Side-chain changes in a minibinder against the UPF0637 protein B4135_2795

A histidine on a helix of the UPF0637 protein B4135_2795, from Bacillales, lies at the centre of the site examined here. The binder is a helical protein of 72 residues, and the target sequence may represent a single domain. Every structure and effect described comes from computational prediction, and no binding was measured.

Target sequence: MEFQGFADEDFEVFHIGGLEKRMEGIRARIQPKFRALGEKLAPRLSHMTGEEMFLHIAKHARRKVNPPADTWLALSVDKRGYKKMPHFQVGLFDDRVFIWLAYINELENKRRFGEKLLENLKMIKETVPGDFVVSADHTKKEGTFLREADLQKMLERFVGVKKEEFLLGKYIHRGDPVLHKGKELEKIIVETFETLVPVYRASFS

Starting binder sequence: GEAEHQRLFKRLVHELRASPSVSEEVGVEATANLIEIGELYRAGEITQAEANRRMREHVASVLRIEAILNGV

Co-folded model of the target and the binder:
């Protein structure tokens, strides 16, 4: 299946009431698009990083009551899961696409990765455009432009506080025409990952 | 096992990236082929020795042909 981008109806899935009905919408409309996109992204990201990147699609399997407010694909070196390693994401909330390099709270060796990111603050600020977004919580829409963030303080909290996360990337808001242009959107995602790969690599050093 | 597969994968992708004759797009295509070979290995359809042989031969062929075509 060729990736053709996201339709307005894809974002409306997050307005379907009830866990089971929303999951039907996610599986029917969004997950096939994530498979198509992920099949294009995995070899490209593998080539960029020099490591084999495995595609994962969020299953939301542990939810019993509350329907998910977002969903995503993840690309990780870990073929069994993605949460315990630094990874790349493309996902949706009801009002935007997000594109992340993600260090979530389940990350193994979180302190070590955070310390490496702190050692590379200058490189990060020089490499990543200031209009990229940083976030401390993957479950929330709040994010700060990199140029406005206290990145040192954010990463110190990431290192020192178990629940703190670090996500760096971009939003593309619902209504942007590029969302309907699969090749152009794919190109933006690839370019975003390409910008973030040096940060990813530095965190492993 | 899988660790040895990933070591070879990493080495071969590095060779593709280091070559002045191999464009980014050709490198991505070659990397996709290595991923497919890895899938066969993980599915038990080929042995690790056979996967290693196919991966090495594919990259050697890409490097040789692209050097001829692009004059480096």
């Amino acid at each position: 299946m060729e990736f053709q981008g996201f339709a307005d109806e894809d974002f409306e899935v997050f307005h379907i009431g009830g866990l089971e009905k929303r999951m039907e919408g996610i599986r029917a409309r969004i997950q096939p698009k994530f498979r198509a996109l992920g099949e294009k992204l995995a070899p490209r990201l593998s080539h960029m990083t020099g490591e084999e990147m495995f595609l994962h699609i969020a299953k939301h399997a542990r939810r019993k009551v509350n329907p998910p407010a977002d969903t995503w694909l993840a690309l990780s070196v870990d073929k069994r899961g993605y949460k315990k390693m630094p990874h790349f994401q493309v996902g949706l909330f009801d009002d935007r696409v997000f594109i992340w390099l993600a260090y979530i709270n389940e990350l193994e060796n979180k302190r070590r990765f955070g310390e490496k990111l702190l050692e590379n603050l200058k490189m990060i600020k020089e490499t990543v455009p200031g209009d990229f977004v940083v976030s401390a919580d993957h479950t929330k829409k709040e994010g700060t432009f990199l140029r406005e963030a206290d990145l040192q303080k954010m990463l110190e909290r990431f290192v020192g506080v178990k629940k703190e996360e670090f996500l760096l990337g971009k939003y593309i808001h619902r209504g942007d025409p590029v969302l309907h242009k699969g090749k152009e959107l794919e190109k933006i995602i690839v370019e975003t990952f390409e910008t973030l790969v040096p940060v990813y690599r530095a965190s492993f050093s | 096992g899988e660790a040895e597969h990933q070591r070879l994968f990493k080495r071969l992708v590095h060779e593709l990236r280091a070559s002045p004759s191999v464009s980014e797009e050709v490198g991505v295509e070659a990397t996709a082929n290595l991923i497919e070979i890895g899938e066969l290995y993980r599915a038990g359809e080929i042995t690790q020795a056979e996967a290693n042989r196919r991966m090495r031969e594919h990259v050697a062929s890409v490097l040789r042909i692209e050097a001829i075509l692009n004059g480096v």

The histidine, H47, shares its helix with P43, R44 and S46, and is followed by a loop bearing G50, E51 and E52, then a strand bearing F54. The binder meets this surface with its first two helices. Each design is made from the best design so far and compared with it.

The first design carries E24V/N33Q, both in the binder's second helix. E24 lies near the like charge of target E194, while N33 has no stable contact with the target. The result is a large predicted gain, and both mutations are kept. V24 brushes target R44 and H47, and Q33 stays clear of the target. Relief of charge repulsion is a plausible cause, although the two mutations are not tested separately.

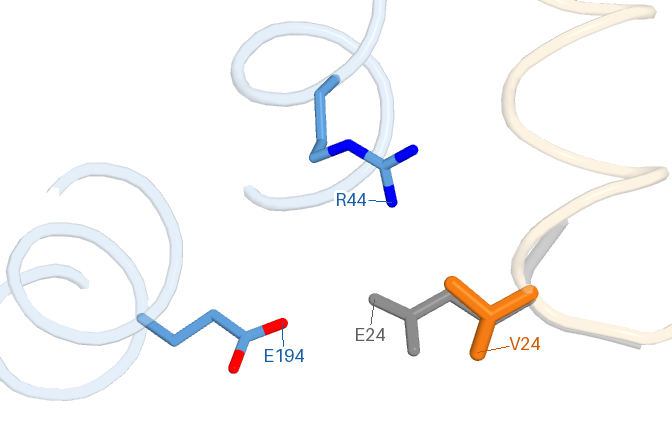
E24V beside target R44 and E194, with the old side chain in gray, the new one in orange and target residues in blue. Each close-up shows one of several predicted models, with close polar atoms joined by dashes; the text counts only contacts that most of the models share.

V72Q changes the binder's C-terminal residue, which makes no lasting target contact. The mutation is predicted to be beneficial and is carried forward. Glutamine does not engage the target either. A polar side chain may suit a chain end better than valine, but the contacts offer no explanation.

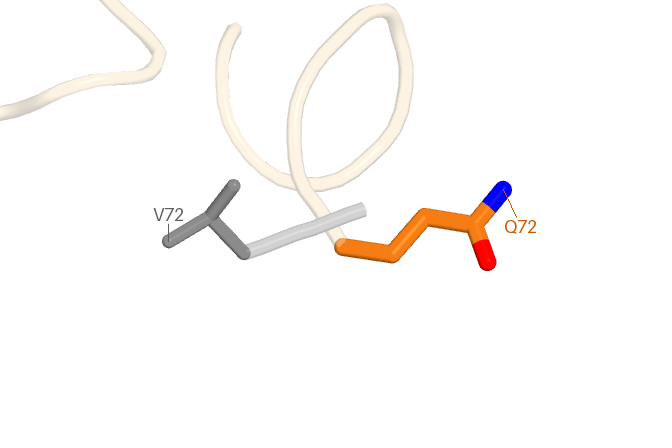
V72Q, with no target residue near enough to be drawn.

In the first helix, F9H replaces a phenylalanine that rests against target S46, E51 and E52. Predicted affinity is much lower, and the model can no longer place the binder with confidence. Histidine is smaller and more polar, so it probably covers the nonpolar stems of the glutamates less well.

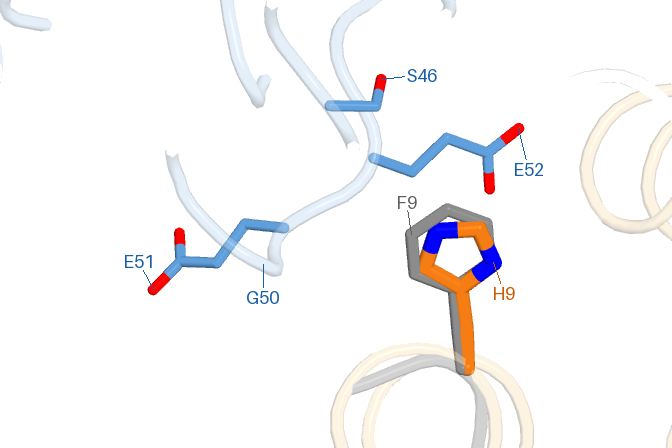
F9H overlaid on the earlier design's pose, with target S46, G50, E51 and E52.

The neighbouring binder residue, K10, only grazes target G50 and E51 at this stage, and the next design makes it leucine (K10L). This is predicted to be very harmful, leaving no reliable binding pose. Lysine forms a salt bridge with E51 in the starting design, and its charge may matter beside this acidic loop even when direct contact is light.

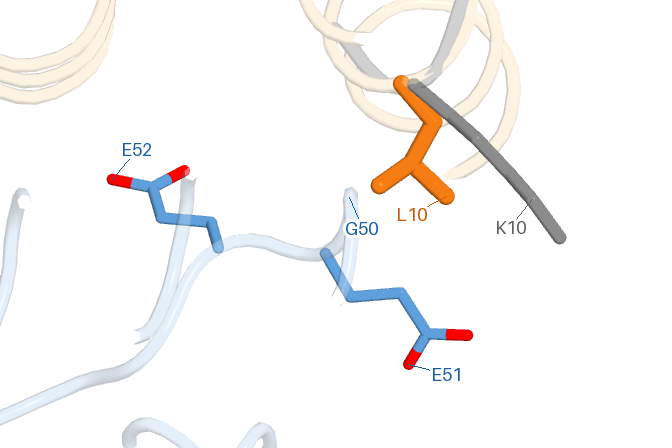
K10L overlaid on the earlier design's pose, with target G50, E51 and E52.

K10Y/R17E changes the same lysine together with R17, which lies against target H47 and hydrogen bonds to its backbone. The design is expected to be a far weaker binder, and its placement is uncertain. It removes positive charge near E51 and puts an acid where arginine donated a hydrogen bond. Either change could be responsible.

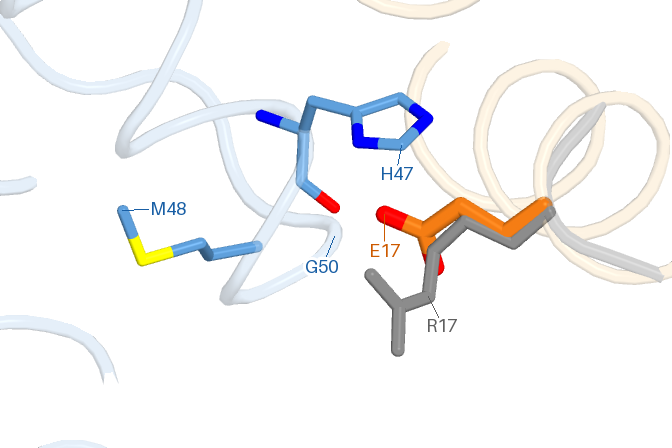
R17E overlaid on the earlier design's pose, with target H47, M48 and G50.

S61E falls in the binder's third helix, where the serine has no persistent contact with the target. A large predicted gain follows, and this becomes the best design so far. E61 also stays off the interface. Glutamate favors helices more than serine does and might stabilize the fold, though no target contact accounts for the result.

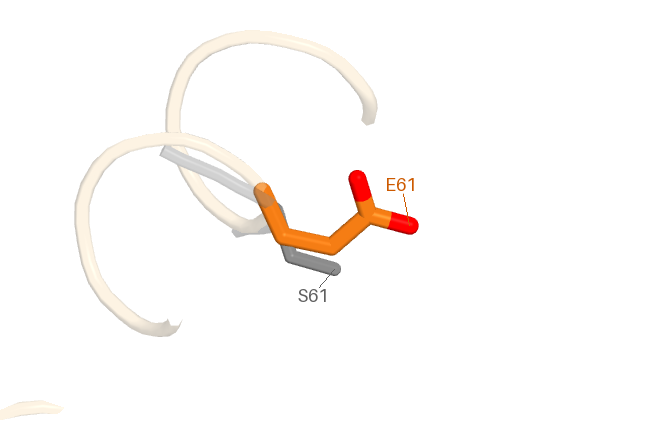
S61E, with no target residue within drawing range.

E39R reverses a charge in the second helix, at another position without steady target contact. It is predicted to be helpful and joins the retained mutations. The arginine finds no stable partner on the target. A less negative binder may be better suited to the acidic loop, but the contacts do not establish this.

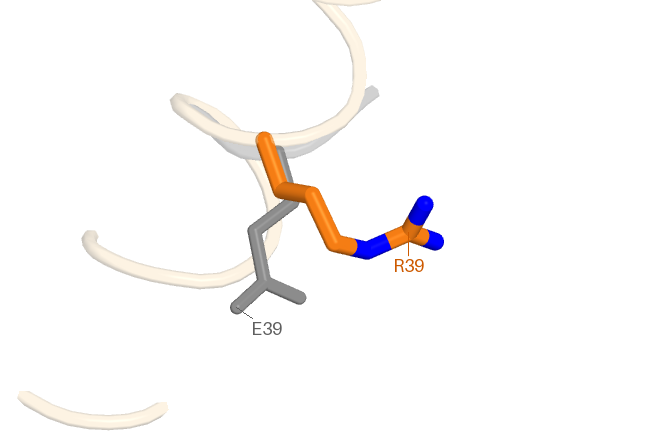
E39R, with no target residue close enough to show.

Binder R42 forms a salt bridge with target E52 and lies against F54 and K79. With R42Q, predicted affinity is lower. Glutamine loses the bridge and only skims F54 and K79. Binder E2 gains a salt bridge to K79, but G27 and T31 both lose their hydrogen bonds to target H47. The shorter, neutral side chain seems to anchor this end of the helix less well, with effects reaching the centre of the site.

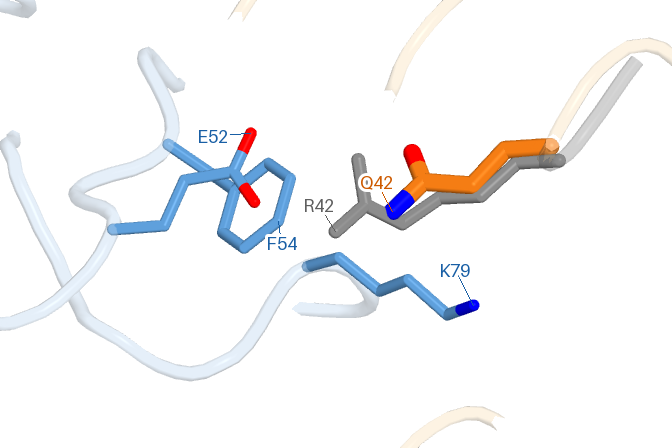
R42Q with target E52, F54 and K79.

F9M/L16R alters two residues of the first helix: F9, which now lies on target E51 and E52, and L16, which lightly touches H47. The pair brings a large predicted loss, and no dependable pose emerges. Methionine lacks the flat ring, while arginine puts a charge where leucine may support the binder's own packing. Their contributions cannot be separated.

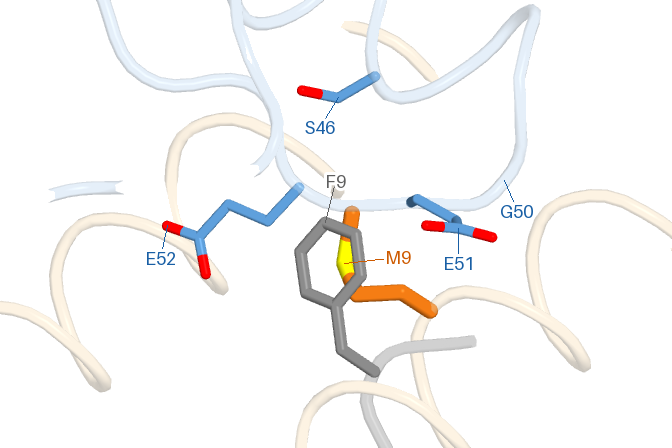
F9M overlaid on the earlier design's pose, with target S46, G50, E51 and E52.

K10R returns to the lysine at the edge of target G50 and E51. The mutation is predicted to be neutral and is not adopted. Arginine lies against E51 and forms a salt bridge with it. Taken with the leucine and tyrosine designs, this suggests that positive charge is what counts here, and that a closer ion pair adds little.

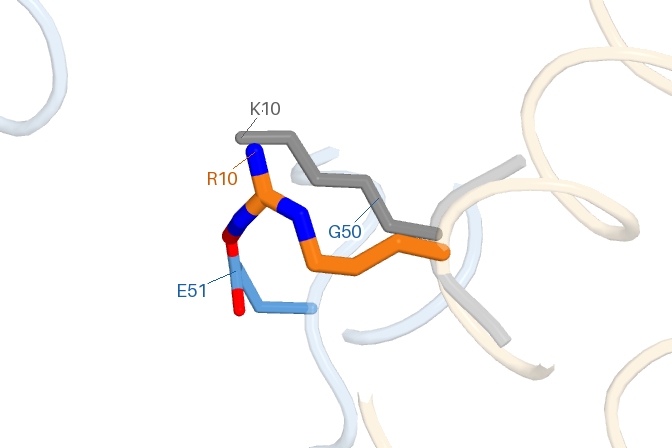
K10R with target G50 and E51.

L16R/R42V combines changes to the leucine bordering target H47 and the arginine that meets E52, F54 and K79. It is predicted to be strongly deleterious, and the binder has no well-defined position. Valine can neither pair with E52 nor match the reach of arginine. L16R is also suspect, having now appeared in two designs with large predicted losses, but it is never tested alone.

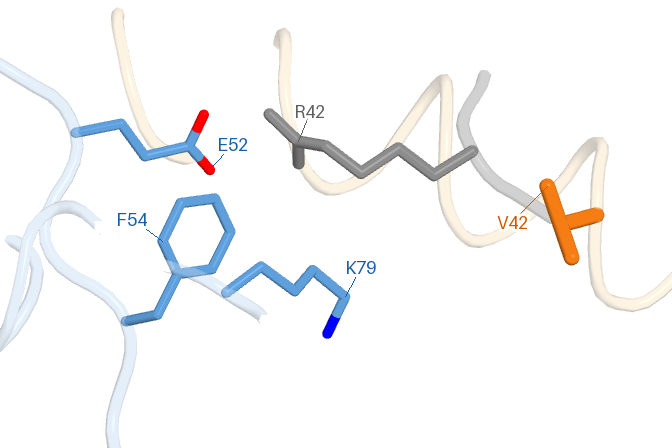
R42V overlaid on the earlier design's pose, with target E52, F54 and K79.

G27T adds a side chain in the second helix, where the glycine backbone hydrogen bonds to target H47. Predicted affinity is far lower. Threonine presses against H47, the backbone bond disappears, and binder T31 loses both its hydrogen bond and its packing with the histidine. Glycine probably leaves the room H47 needs to settle against the helix.

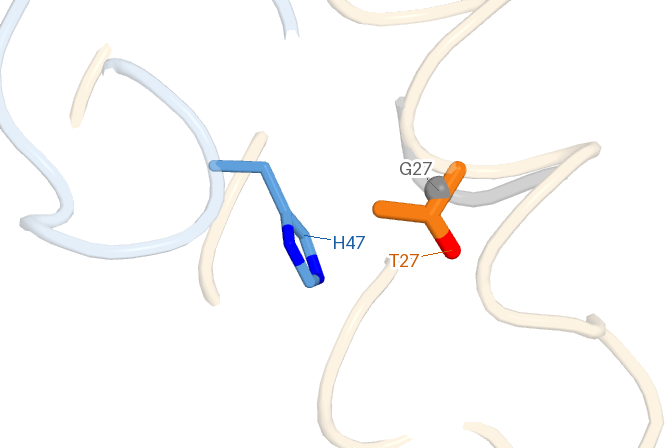
G27T with target H47.

Nearby, E25Y replaces a binder glutamate that forms a salt bridge with target R44. The outcome is a predicted loss. Tyrosine makes no sustained target contact, so the ion pair appears to be given up with nothing in return.

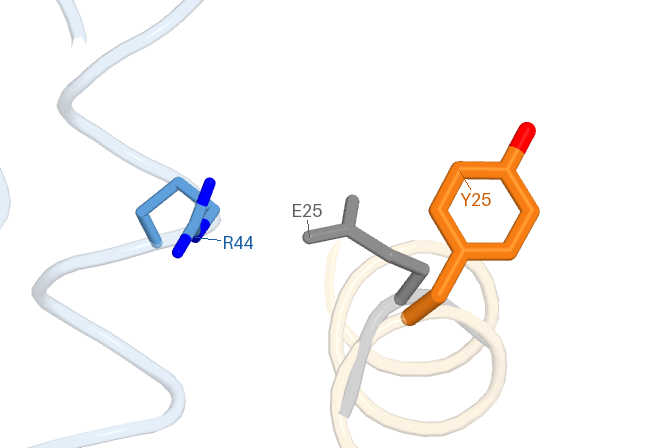
E25Y with target R44.

R42K substitutes lysine for the arginine that pairs with target E52 and leans on F54 and K79. This design is expected to be a weaker binder. Lysine keeps the salt bridge but loses the packing, and binder E2 trades its proximity to E52 for a salt bridge with K79. Charge alone thus seems insufficient. The broad guanidinium group of arginine probably supplies packing that neither lysine nor glutamine matches.

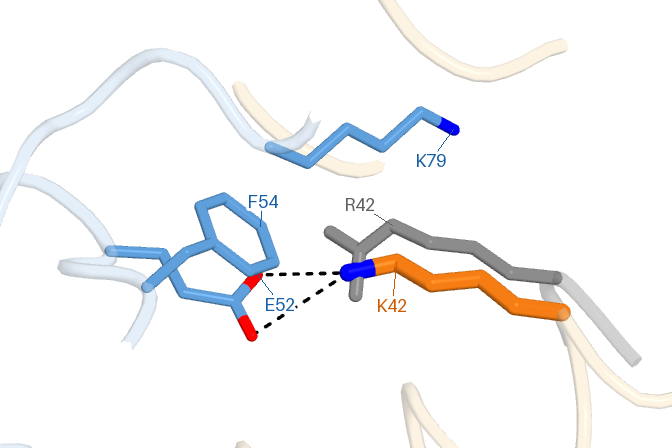
R42K with target E52, F54 and K79.

V13L enlarges a first-helix residue in light contact with target S46, H47 and G50. It is predicted to be harmless, with no clear benefit, and valine is retained. Leucine packs against H47, G50 and E51, and binder R17 reaches G50. However, F9 loses its packing with E51, T31 its packing with S46, and G27 its hydrogen bond to H47. The gains and losses appear to cancel.

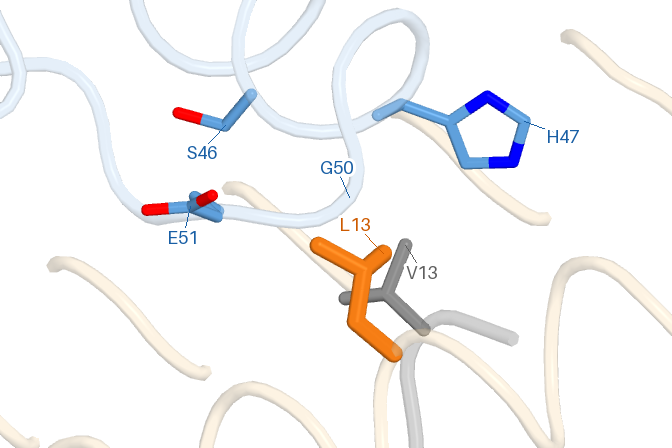
V13L with target S46, H47, G50 and E51.

F9I places a branched aliphatic residue where the ring covers target E51 and E52. The predicted loss is large. Isoleucine makes only marginal contact with E52, suggesting that hydrophobicity is not enough without the size and flat shape of phenylalanine.

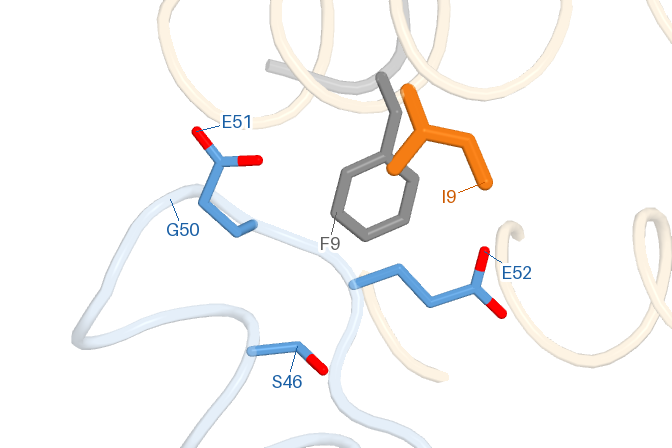
F9I with target S46, G50, E51 and E52.

The best design overall carries E24V/N33Q/E39R/S61E/V72Q. It is expected to be a much stronger binder than the starting design, and its interface is predicted with confidence.

Final binder sequence: GEAEHQRLFKRLVHELRASPSVSVEVGVEATAQLIEIGRLYRAGEITQAEANRRMREHVAEVLRIEAILNGQ

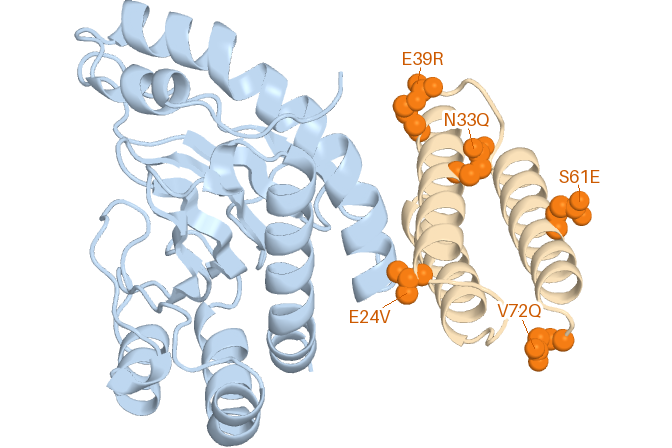
The final complex, with the target in pale blue, the binder in pale orange and side chains that differ from the start as orange spheres.

The predictions favor a binder that closely surrounds target H47, with a small residue, glycine, at position 27 and hydrogen bonds from T31 and R17. Binder V28, A32 and I35 provide nonpolar cover for target P43, and Q6 hydrogen bonds to E52, although these positions were not varied. Along the acidic loop, the models prefer phenylalanine at position 9, lysine or arginine at 10, and arginine at 42, where it both pairs with E52 and packs against F54 and K79. Target R44 is best met by an acid at position 25, while position 13 accepts valine or leucine.

The changes to avoid, on these predictions, are crowding H47 from position 27, replacing F9 with a smaller or more polar residue, and removing the charge at 10, 25 or 42. Arginine at 16, glutamate at 17 and an acid at 24 near target E194 are also doubtful, though that evidence comes only from paired mutations. The predicted gains all arise at the margin of the interface or away from it, so those positions merit attention while the central contacts are preserved.